# Editing an antibody against a DUF4351 protein

Our target is a DUF4351 domain-containing protein from Pseudomonadota, or possibly one domain of it. The site we are studying is mostly helical and mixes hydrophobic, acidic and basic side chains.

Target sequence: MIGGSHGAGIDRLPTGRSKGELIVLTRLLTRRFGPLDAAVSERLQKATSAELEQWADNILDARRLEEVFGVG

Starting antibody Fv, with its heavy and light chains: VH: QVQLQQSGSELVRPGASVKLSCKASGYTSTYARTHWVKQRPGQGLEWIGTIRTSNGKTYYDEKFKNKATLTVDTSSSTAFMQLSSLTSEDSAVYFCTRLEIDYETLVPLLYWGQGTLVTVSA VL: QAVVTQESALTTSPGETVTLTCRSSTGADISRYYINWVQEKPDHFFTGLIGDTSNRLPGVPARFSGSLIGHKAALTITGAQTEDESVYFCALSLGSQLVFGGGTKLTVL

Predicted complex (target, then binder):
């Protein structure tokens, strides 16, 4: 099904979309803020599902990369 | 592509309340911002407030803090705005708009609903 | 709140290129915002044109383009058509707020 309930990646479970959200979030961050350095890439790879969900929500308000990882 | 369908027009009396709805469909994300906007005849656009889809957190323009209440039902992808203590100054077209990351372009895009006319008549 | 300023009216002719602008009334740099352009057609029908400064929304004709010129956002219509006669708003979003310009009425004669 290619439907509207599937936004930027997998949206079936809040904690269950970490693989899809990681891929999409990495692409969004790279497109928005340019190439990610190793520290940022490592942080993304180590992120919990809760962190990925928070960062996906934050990117809509962020002007700078660090704002994505800060409290919204 | 995100589509926003708003509830039908309302004719109400002064002092009443009304609850408007905005249903999102298409390729939508739970990580979005739904904004509500007021347009009176012959006037520009006024931002009323915003709700974060993911957690229901709300932000209001000071002018509307005691007028509007925003909620969201994530299971139905529907946002709501309740307007209370209606007066003739609340007669307007009300729009929902939705900011979310477009999967194809990977940038935030702002989508618009068709508007709901509210007429407050004595 | 006229934090954001647009031309109140512009006139062009079919086939001409016209540029509408959007700026902070204080001169502040608006590039930090997600800058959107939206068209109001008759009967309060709004349709999005441009998101994030320069990205056309799906279905928007290629004659519409968005850019930054100095401290201003610009909407350019290359080869204006009579159907482009509308009111155009810029909308700036950041921090869960949305700020509108006053709108530009474009006349195509």
């Amino acid at each position: 099904m290619i439907g509207g309930s599937h936004g930027a990646g997998i949206d079936r479970l809040p904690t269950g979309r970490s693989k899809g959200e990681l891929i999409v979030l990495t692409r969004l961050l790279t497109r928005r803020f340019g190439p990610l350095d190793a520290a940022v890439s490592e942080r993304l790879q180590k992120a919990t599902s809760a962190e990925l969900e928070q960062w996906a929500d934050n990117i809509l308000d962020a002007r700078r990369l660090e704002e994505v990882f800060g409290v919204g | 592509q995100v589509q926003l369908q708003q509830s039908g027009s309302e004719l109400v009396r002064p002092g009443a309340s009304v609850k408007l709805s905005c249903k999102a469909s298409g390729y939508t994300s739970t990580y979005a911002r739904t904004h509500w906007v007021k347009q009176r005849p012959g006037q520009g656009l006024e931002w009323i407030g915003t709700i974060r889809t993911s957690n229901g957190k709300t932000y209001y323009d000071e002018k509307f803090k005691n007028k509007a209440t925003l909620t969201v039902d994530t299971s139905s992808s529907t946002a709501f705005m309740q307007l209370s203590s209606l007066t003739s100054e609340d007669s307007a077209v009300y729009f929902c708009t939705r900011l979310e990351i477009d999967y194809e372009t990977l940038v935030p895009l702002l989508y618009w609903g068709q508007g709901t006319l509210v007429t407050v008549s004595a | 709140q006229a934090v954001v300023t647009q031309e109140s009216a512009l006139t062009t002719s079919p086939g001409e290129t016209v540029t509408l602008t959007c700026r902070s009334s204080t001169g502040a740099d608006i590039s930090r915002y997600y800058i959107n352009w939206v068209q109001e057609k008759p009967d309060h029908f709004f349709t999005g044109l441009i998101g994030d400064t320069s990205n056309r929304l799906p279905g928007v004709p290629a004659r519409f383009s968005g850019s930054l010129i100095g401290h201003k956002a610009a909407l350019t219509i290359t080869g204006a058509q009579t159907e482009d006669e509308s009111v155009y708003f810029c909308a700036l979003s950041l921090g869960s707020q949305l700020v509108f310009g006053g709108g530009t009425k474009l006349t195509v004669l």

Residues are numbered sequentially along each chain. In the target, the site includes L28, R31 and R32, a helical stretch from E53 to D61, and a loop carrying R63 and R64.

All structures and binding outcomes here are computed, not measured. Each trial edits the best design so far, called the reference, and only improvements are carried forward.

## 1. Heavy V107P and light G95K

If we introduce heavy V107P and light G95K, should we expect a better binder? No, expect a decline.

Heavy V107 grazes target R31, whereas proline finds no lasting contact. Light K95, like the glycine, only brushes target D61, and the antibody shifts position. Both edits may restrict their loops' shapes, but we cannot separate their effects.

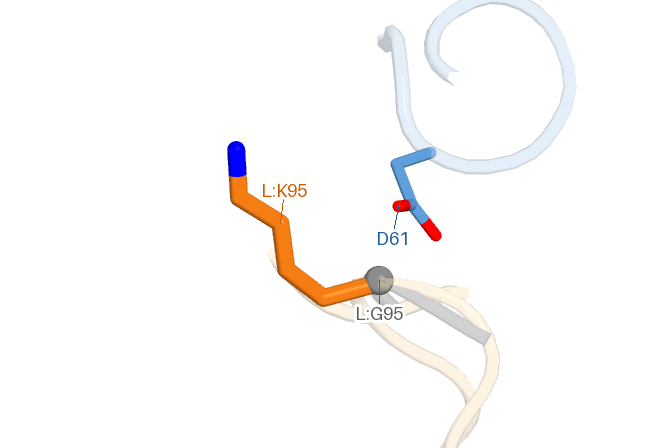
Light G95K near target D61, with the old binder laid onto the new pose, the old residue gray, the new orange and the target blue. In every panel, a dashed line is a polar contact in that particular model; only those that persist from model to model count as bonds in the text.

## 2. Heavy R33Q and light G95D

Do heavy R33Q and light G95D weaken or strengthen the grip? They are predicted to weaken it.

Heavy R33 forms salt bridges with target D57 and D61. Neutral glutamine cannot, though it still rests against target L60 and hydrogen-bonds to its backbone. In the shifted complex, light D95 pairs with target R63 and heavy R52 meets target D61, apparently too little compensation.

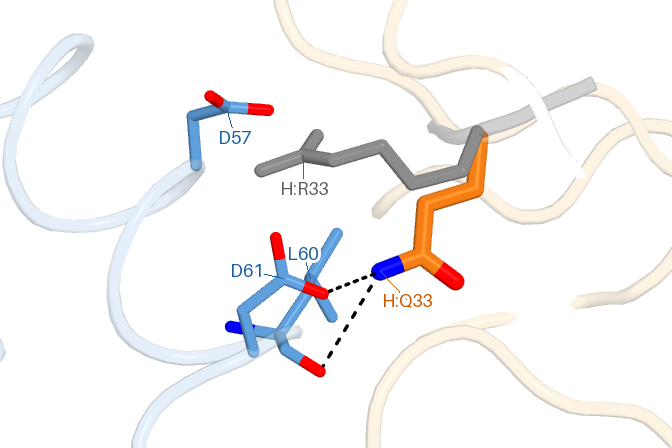
Heavy R33Q beside target D57, L60 and D61.

## 3. Light Y34V

Assume we make light Y34V. Is binding predicted to drop? Yes, it is.

The tyrosine lies against target R32 and L60, and hydrogen-bonds to target R32 and the I59 backbone. With valine, the antibody cannot be placed reliably. A short side chain without a hydroxyl probably cannot do either job.

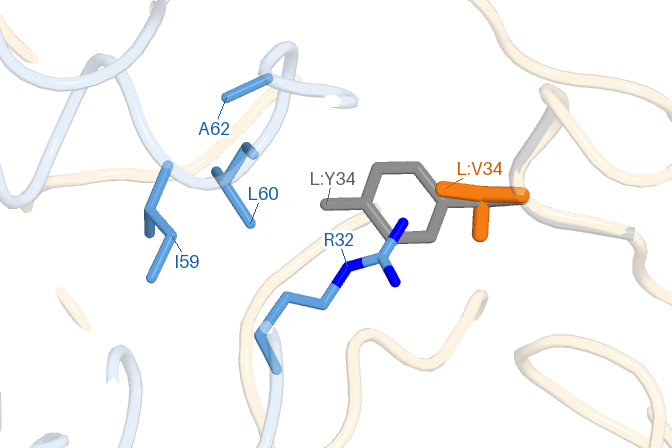
Light Y34V laid onto the reference pose, with target R32, I59, L60 and A62.

## 4. Heavy S29R and heavy R33E

Someone claims that heavy S29R with heavy R33E beats the reference. Do you agree? You should disagree, as predicted binding is far worse.

Heavy S29 only skims target G7 and A8, while heavy R33 pairs with target D57 and D61. The variant yields no trustworthy arrangement. Repulsion between glutamate and those acids is a likely cause, though heavy S29R may contribute.

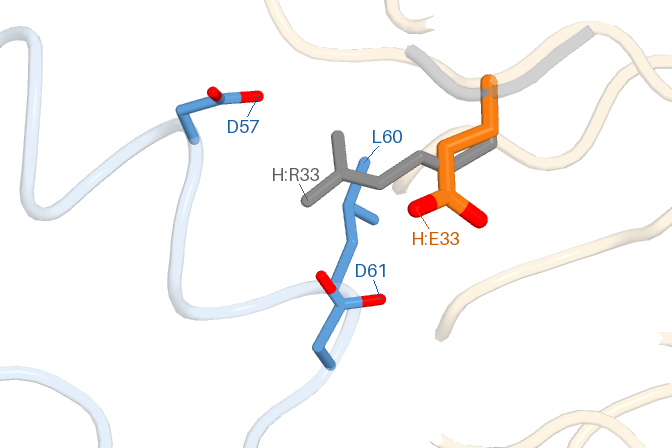
Heavy R33E laid onto the reference pose, with target D57, L60 and D61.

## 5. Heavy S54T and light R32W

Consider heavy S54T with light R32W. Do they raise, lower or preserve binding? They raise predicted binding, and the variant becomes the reference.

Threonine keeps serine's hydrogen bond to target D57 and, larger by a methyl group, also presses against it. Tryptophan removes a positive charge near target R63, and as the antibody shifts, this position's backbone hydrogen bond moves from target R63 to target R32. Either edit could supply the gain.

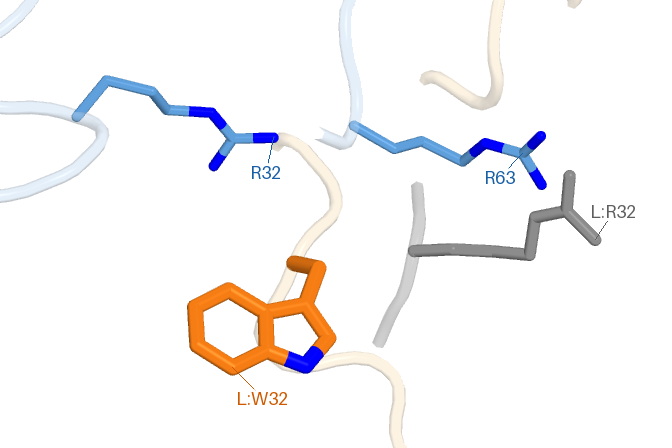
Light R32W beside target R32 and R63.

## 6. Light G95S

Should we expect light G95S to improve the binder? No, expect no meaningful change.

Glycine lightly touches target L60 and D61, while serine makes a backbone-to-backbone hydrogen bond with D61. That bond needs no side chain, so serine may have little of its own to offer. Glycine stays.

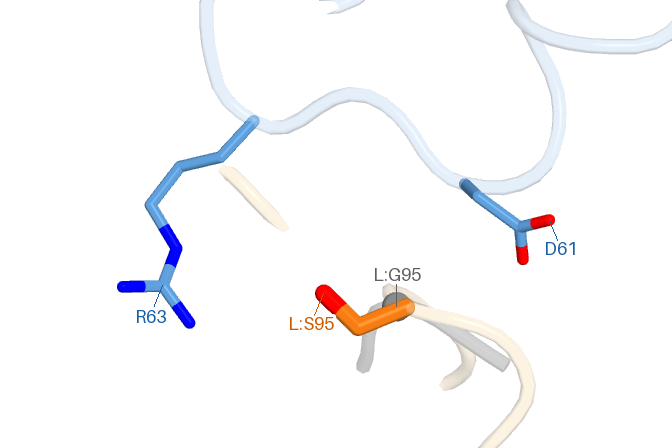
Light G95S beside target D61 and R63.

## 7. Heavy L99F

Does heavy L99F loosen or tighten the grip? Neither, the computed grip is essentially unchanged.

Both side chains sit against target L60, suggesting that either hydrophobic shape serves. Heavy I101 gains contact with target V24, and heavy P108 with target L28, but heavy R52 loses its salt bridge to target D61. These changes may cancel.

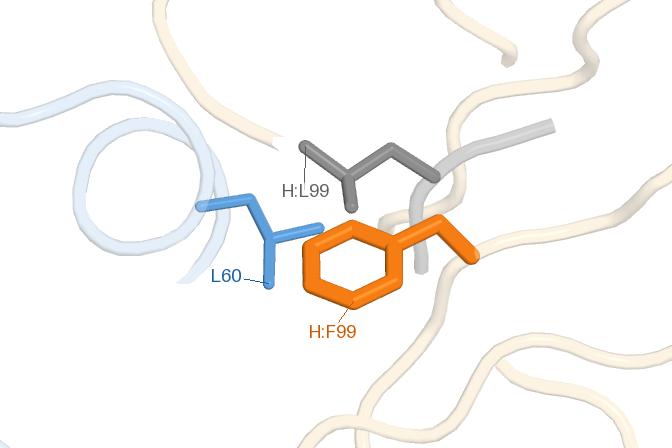
Heavy L99F beside target L60.

## 8. Heavy R33N and light Y33L

Suppose we introduce heavy R33N and light Y33L. Is binding predicted to fall? Yes, steeply.

In the reference, heavy R33 engages target D57, L60 and D61, and light Y33 leans on target R63. No dependable complex emerges for the variant. Asparagine lacks arginine's charge and reach, a plausible explanation, although losing the tyrosine could also matter.

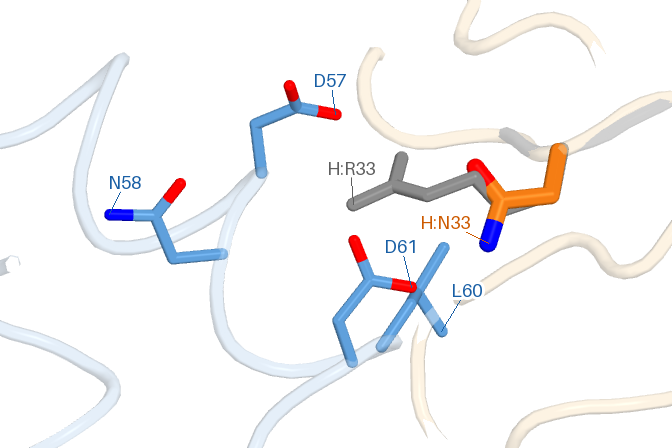
Heavy R33N laid onto the reference pose, with target D57, N58, L60 and D61.

## 9. Heavy L99N and light D52E

Would you agree that heavy L99N with light D52E makes a better binder? The prediction disagrees: it binds far worse.

Light E52 keeps the aspartate's salt bridge to target R31. Heavy N99, however, scarcely reaches target L60, which leucine covers, and heavy I101 loses L60 too. Although heavy Y31 gains contacts with target E21, the loss of hydrophobic packing probably dominates. Neither edit is tested alone.

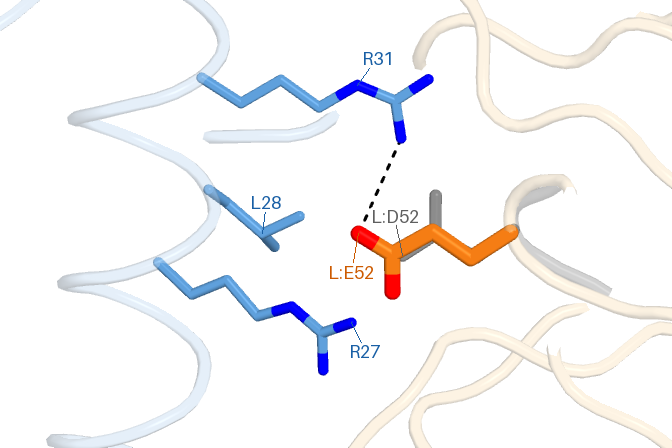
Light D52E near target R27, L28 and R31, with the old binder laid onto the new pose.

## 10. Heavy I101W and light G95I

Take heavy I101W with light G95I. Does binding rise, fall or hold? It is predicted to fall.

Heavy I101 nestles against target L28 and L60, and light G95 brushes target L60 and D61. Neither replacement holds a steady contact. The antibody moves, parting heavy P108 from target L60 and breaking heavy R52's salt bridge to target D61. Added bulk at either position may not fit.

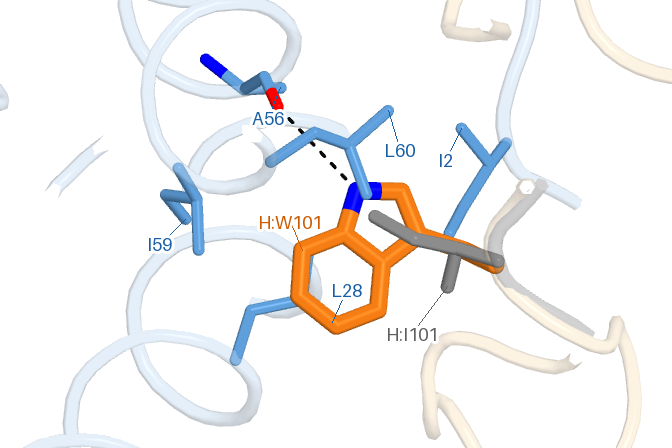
Heavy I101W with target I2, L28, A56, I59 and L60.

## 11. Heavy A32G

If we make heavy A32G, should the binder improve? No, expect about the same binding.

Alanine grazes target D57 and L60, while glycine's backbone hydrogen-bonds to D57. Heavy I101 and Y103 also gain packing. In an apparently even trade, heavy T54 loses its hydrogen bond to target D57, heavy R52 its salt bridge to target D61, and heavy Y31 its contact with target A56.

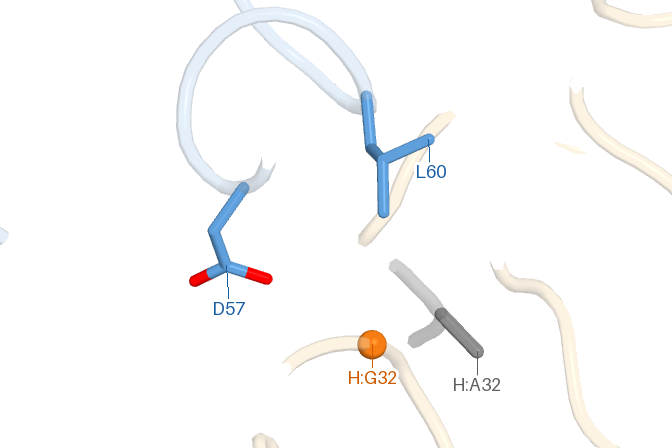
Heavy A32G beside target D57 and L60.

## 12. Light L94G

Can you tell whether light L94G weakens or strengthens the grip? It strengthens the predicted grip, so the edit joins the reference.

The leucine has no steady partner at this stage, and glycine only brushes target D61. The gains lie nearby: light G95 makes a backbone hydrogen bond with target D61, heavy R33 settles against that same aspartate, and the light S31 backbone bonds to target R32. Removing an idle side chain may let its neighbours approach.

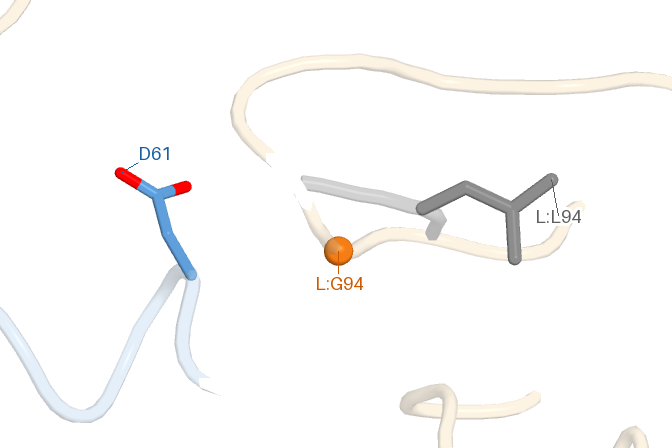
Light L94G beside target D61.

## 13. Heavy P108A and light W32R

Assume we introduce heavy P108A and light W32R. Is binding predicted to drop? No, it is predicted to rise, and both edits enter the reference.

Alanine gives up proline's faint touch on target L60. The restored arginine keeps tryptophan's contacts with target R32 and R63 and adds packing against target R64, despite their like charges. Heavy Y103 reaches target V24, and light Y34 gains a hydrogen bond to target R32 as light S31 loses its own.

Opposite swaps at light position 32 have now accompanied gains, each with a partner edit, so we cannot say which residue suits it better.

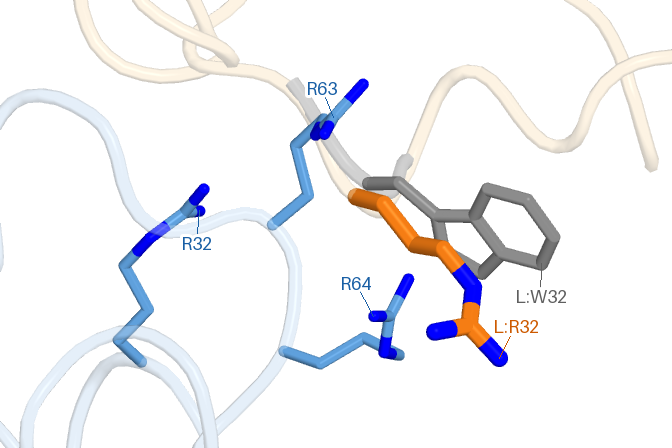
Light W32R beside target R32, R63 and R64.

## 14. Heavy Y31W and heavy R52F

Suppose I claim that heavy Y31W with heavy R52F outdoes the reference. Agree or disagree? Disagree, because modelled binding is far worse.

Heavy Y31 lies along target E53, A56 and D57. In the shifted complex, tryptophan meets a largely hydrophobic patch including target V24, L25, L28 and I59. Phenylalanine touches target D57 but forfeits arginine's salt bridges to target D57 and D61 and its hydrogen bond to N58. Heavy R33 also loses its salt bridge to target D57. The new packing seemingly cannot replace this polar network.

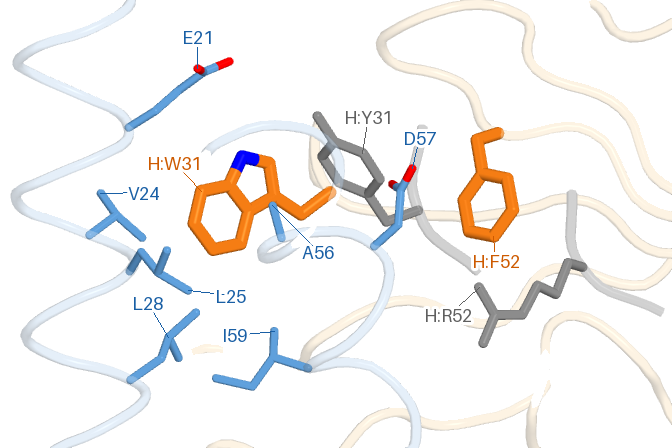
Heavy Y31W and R52F with target E21, V24, L25, L28, A56, D57 and I59.

## 15. Light Y34I

Consider light Y34I. Does it raise, lower or preserve binding? It lowers predicted binding.

Isoleucine merely skims target R31, giving up tyrosine's contacts with target R32, I59 and L60. The antibody shifts, separating heavy V107 from target R31 and light R32 from target R64. As with valine, hydrophobic character alone appears insufficient.

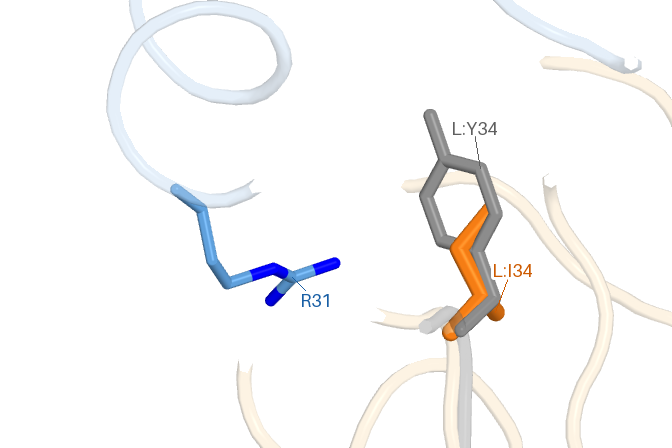
Light Y34I near target R31, with the old binder laid onto the new pose.

## 16. Heavy Y31R and heavy K57R

Should we expect a gain from heavy Y31R with heavy K57R? No, expect no real difference.

Heavy R31 retains tyrosine's packing against target A56 and D57, though not E53, perhaps because its long stem can stand in for the ring. Heavy K57 has no regular partner, and its replacement only grazes target V71 and G72.

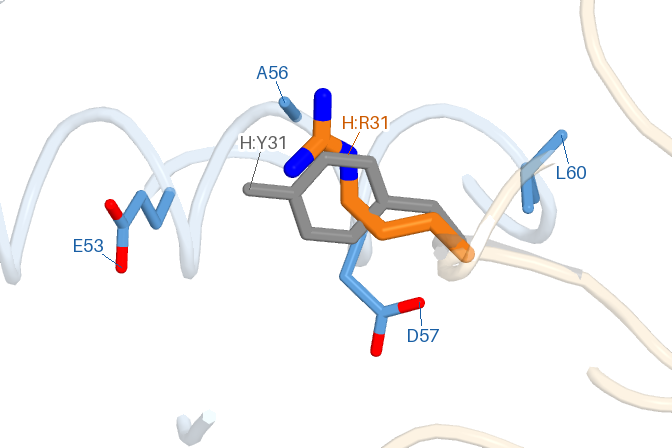
Heavy Y31R beside target E53, A56, D57 and L60.

## 17. Light Y33F

Would you say light Y33F weakens or strengthens the grip? It is predicted to do neither.

Both rings rest on target R63, suggesting that the hydroxyl is dispensable. Light R32 loses its packing against target R64 without evident cost.

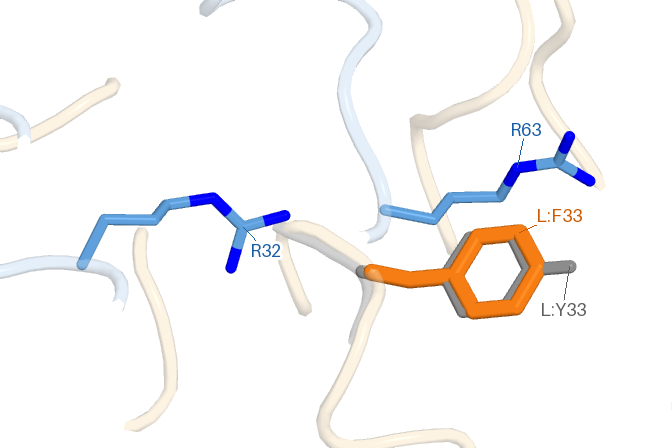
Light Y33F beside target R32 and R63.

## 18. Heavy Y31D and heavy L106N

Imagine introducing heavy Y31D and heavy L106N. Is binding predicted to drop? Yes, by a large margin.

Heavy Y31 contacts target E53, A56 and D57, and heavy L106 lies against target R27 and L28. The variant's placement is too uncertain to show new contacts. Aspartate may repel the target's acids, asparagine may sacrifice hydrophobic packing, or both.

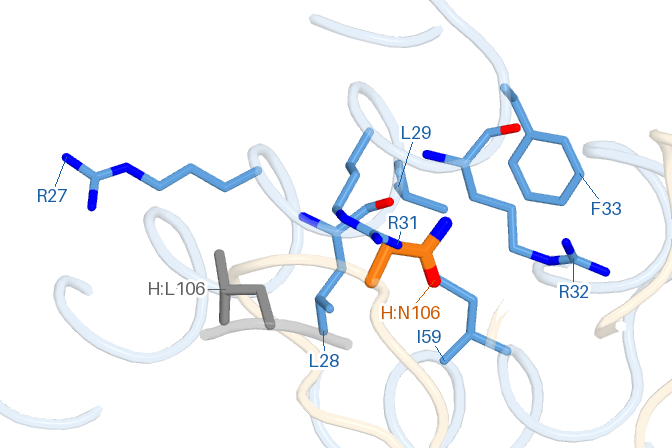
Heavy L106N laid onto the reference pose, with target residues including R27, L28, R31 and R32.

## What does this target want from a binder?

The best design comes from trial 13 and is predicted to bind far better than the start, with a confidently modelled interface. It carries heavy S54T, heavy P108A and light L94G, with light position 32 back at arginine.

Final sequence: VH: QVQLQQSGSELVRPGASVKLSCKASGYTSTYARTHWVKQRPGQGLEWIGTIRTTNGKTYYDEKFKNKATLTVDTSSSTAFMQLSSLTSEDSAVYFCTRLEIDYETLVALLYWGQGTLVTVSA VL: QAVVTQESALTTSPGETVTLTCRSSTGADISRYYINWVQEKPDHFFTGLIGDTSNRLPGVPARFSGSLIGHKAALTITGAQTEDESVYFCALSGGSQLVFGGGTKLTVL

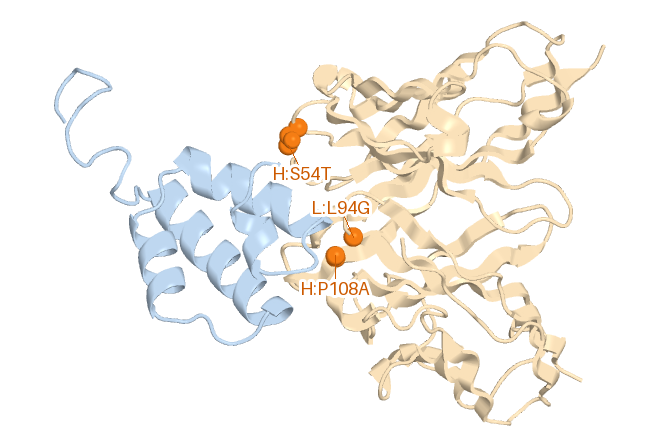
The final complex, with the target pale blue, the binder pale orange and side chains that differ from the start as orange spheres.

The predictions favor positive charge facing target D57 and D61, supplied by heavy R33 and R52, with heavy T54 hydrogen-bonding alongside. Around target L28 and L60 they favor hydrophobic side chains at heavy positions 99, 101 and 106. Light position 34 appears to need tyrosine's combination of ring and hydroxyl, while light D52 offers target R31 an opposite charge.

There is predicted latitude for phenylalanine at heavy 99 or light 33, and apparently for arginine at heavy 31. Near target D61, small residues fare well: glycine at light 94, and glycine or serine at light 95.

The predictions disfavor valine or isoleucine at light 34. Less certainly, because these edits come in pairs, they also argue against replacing heavy R33 or R52, putting an acid at heavy 31, enlarging heavy 101 to tryptophan, or making heavy 99 or 106 polar.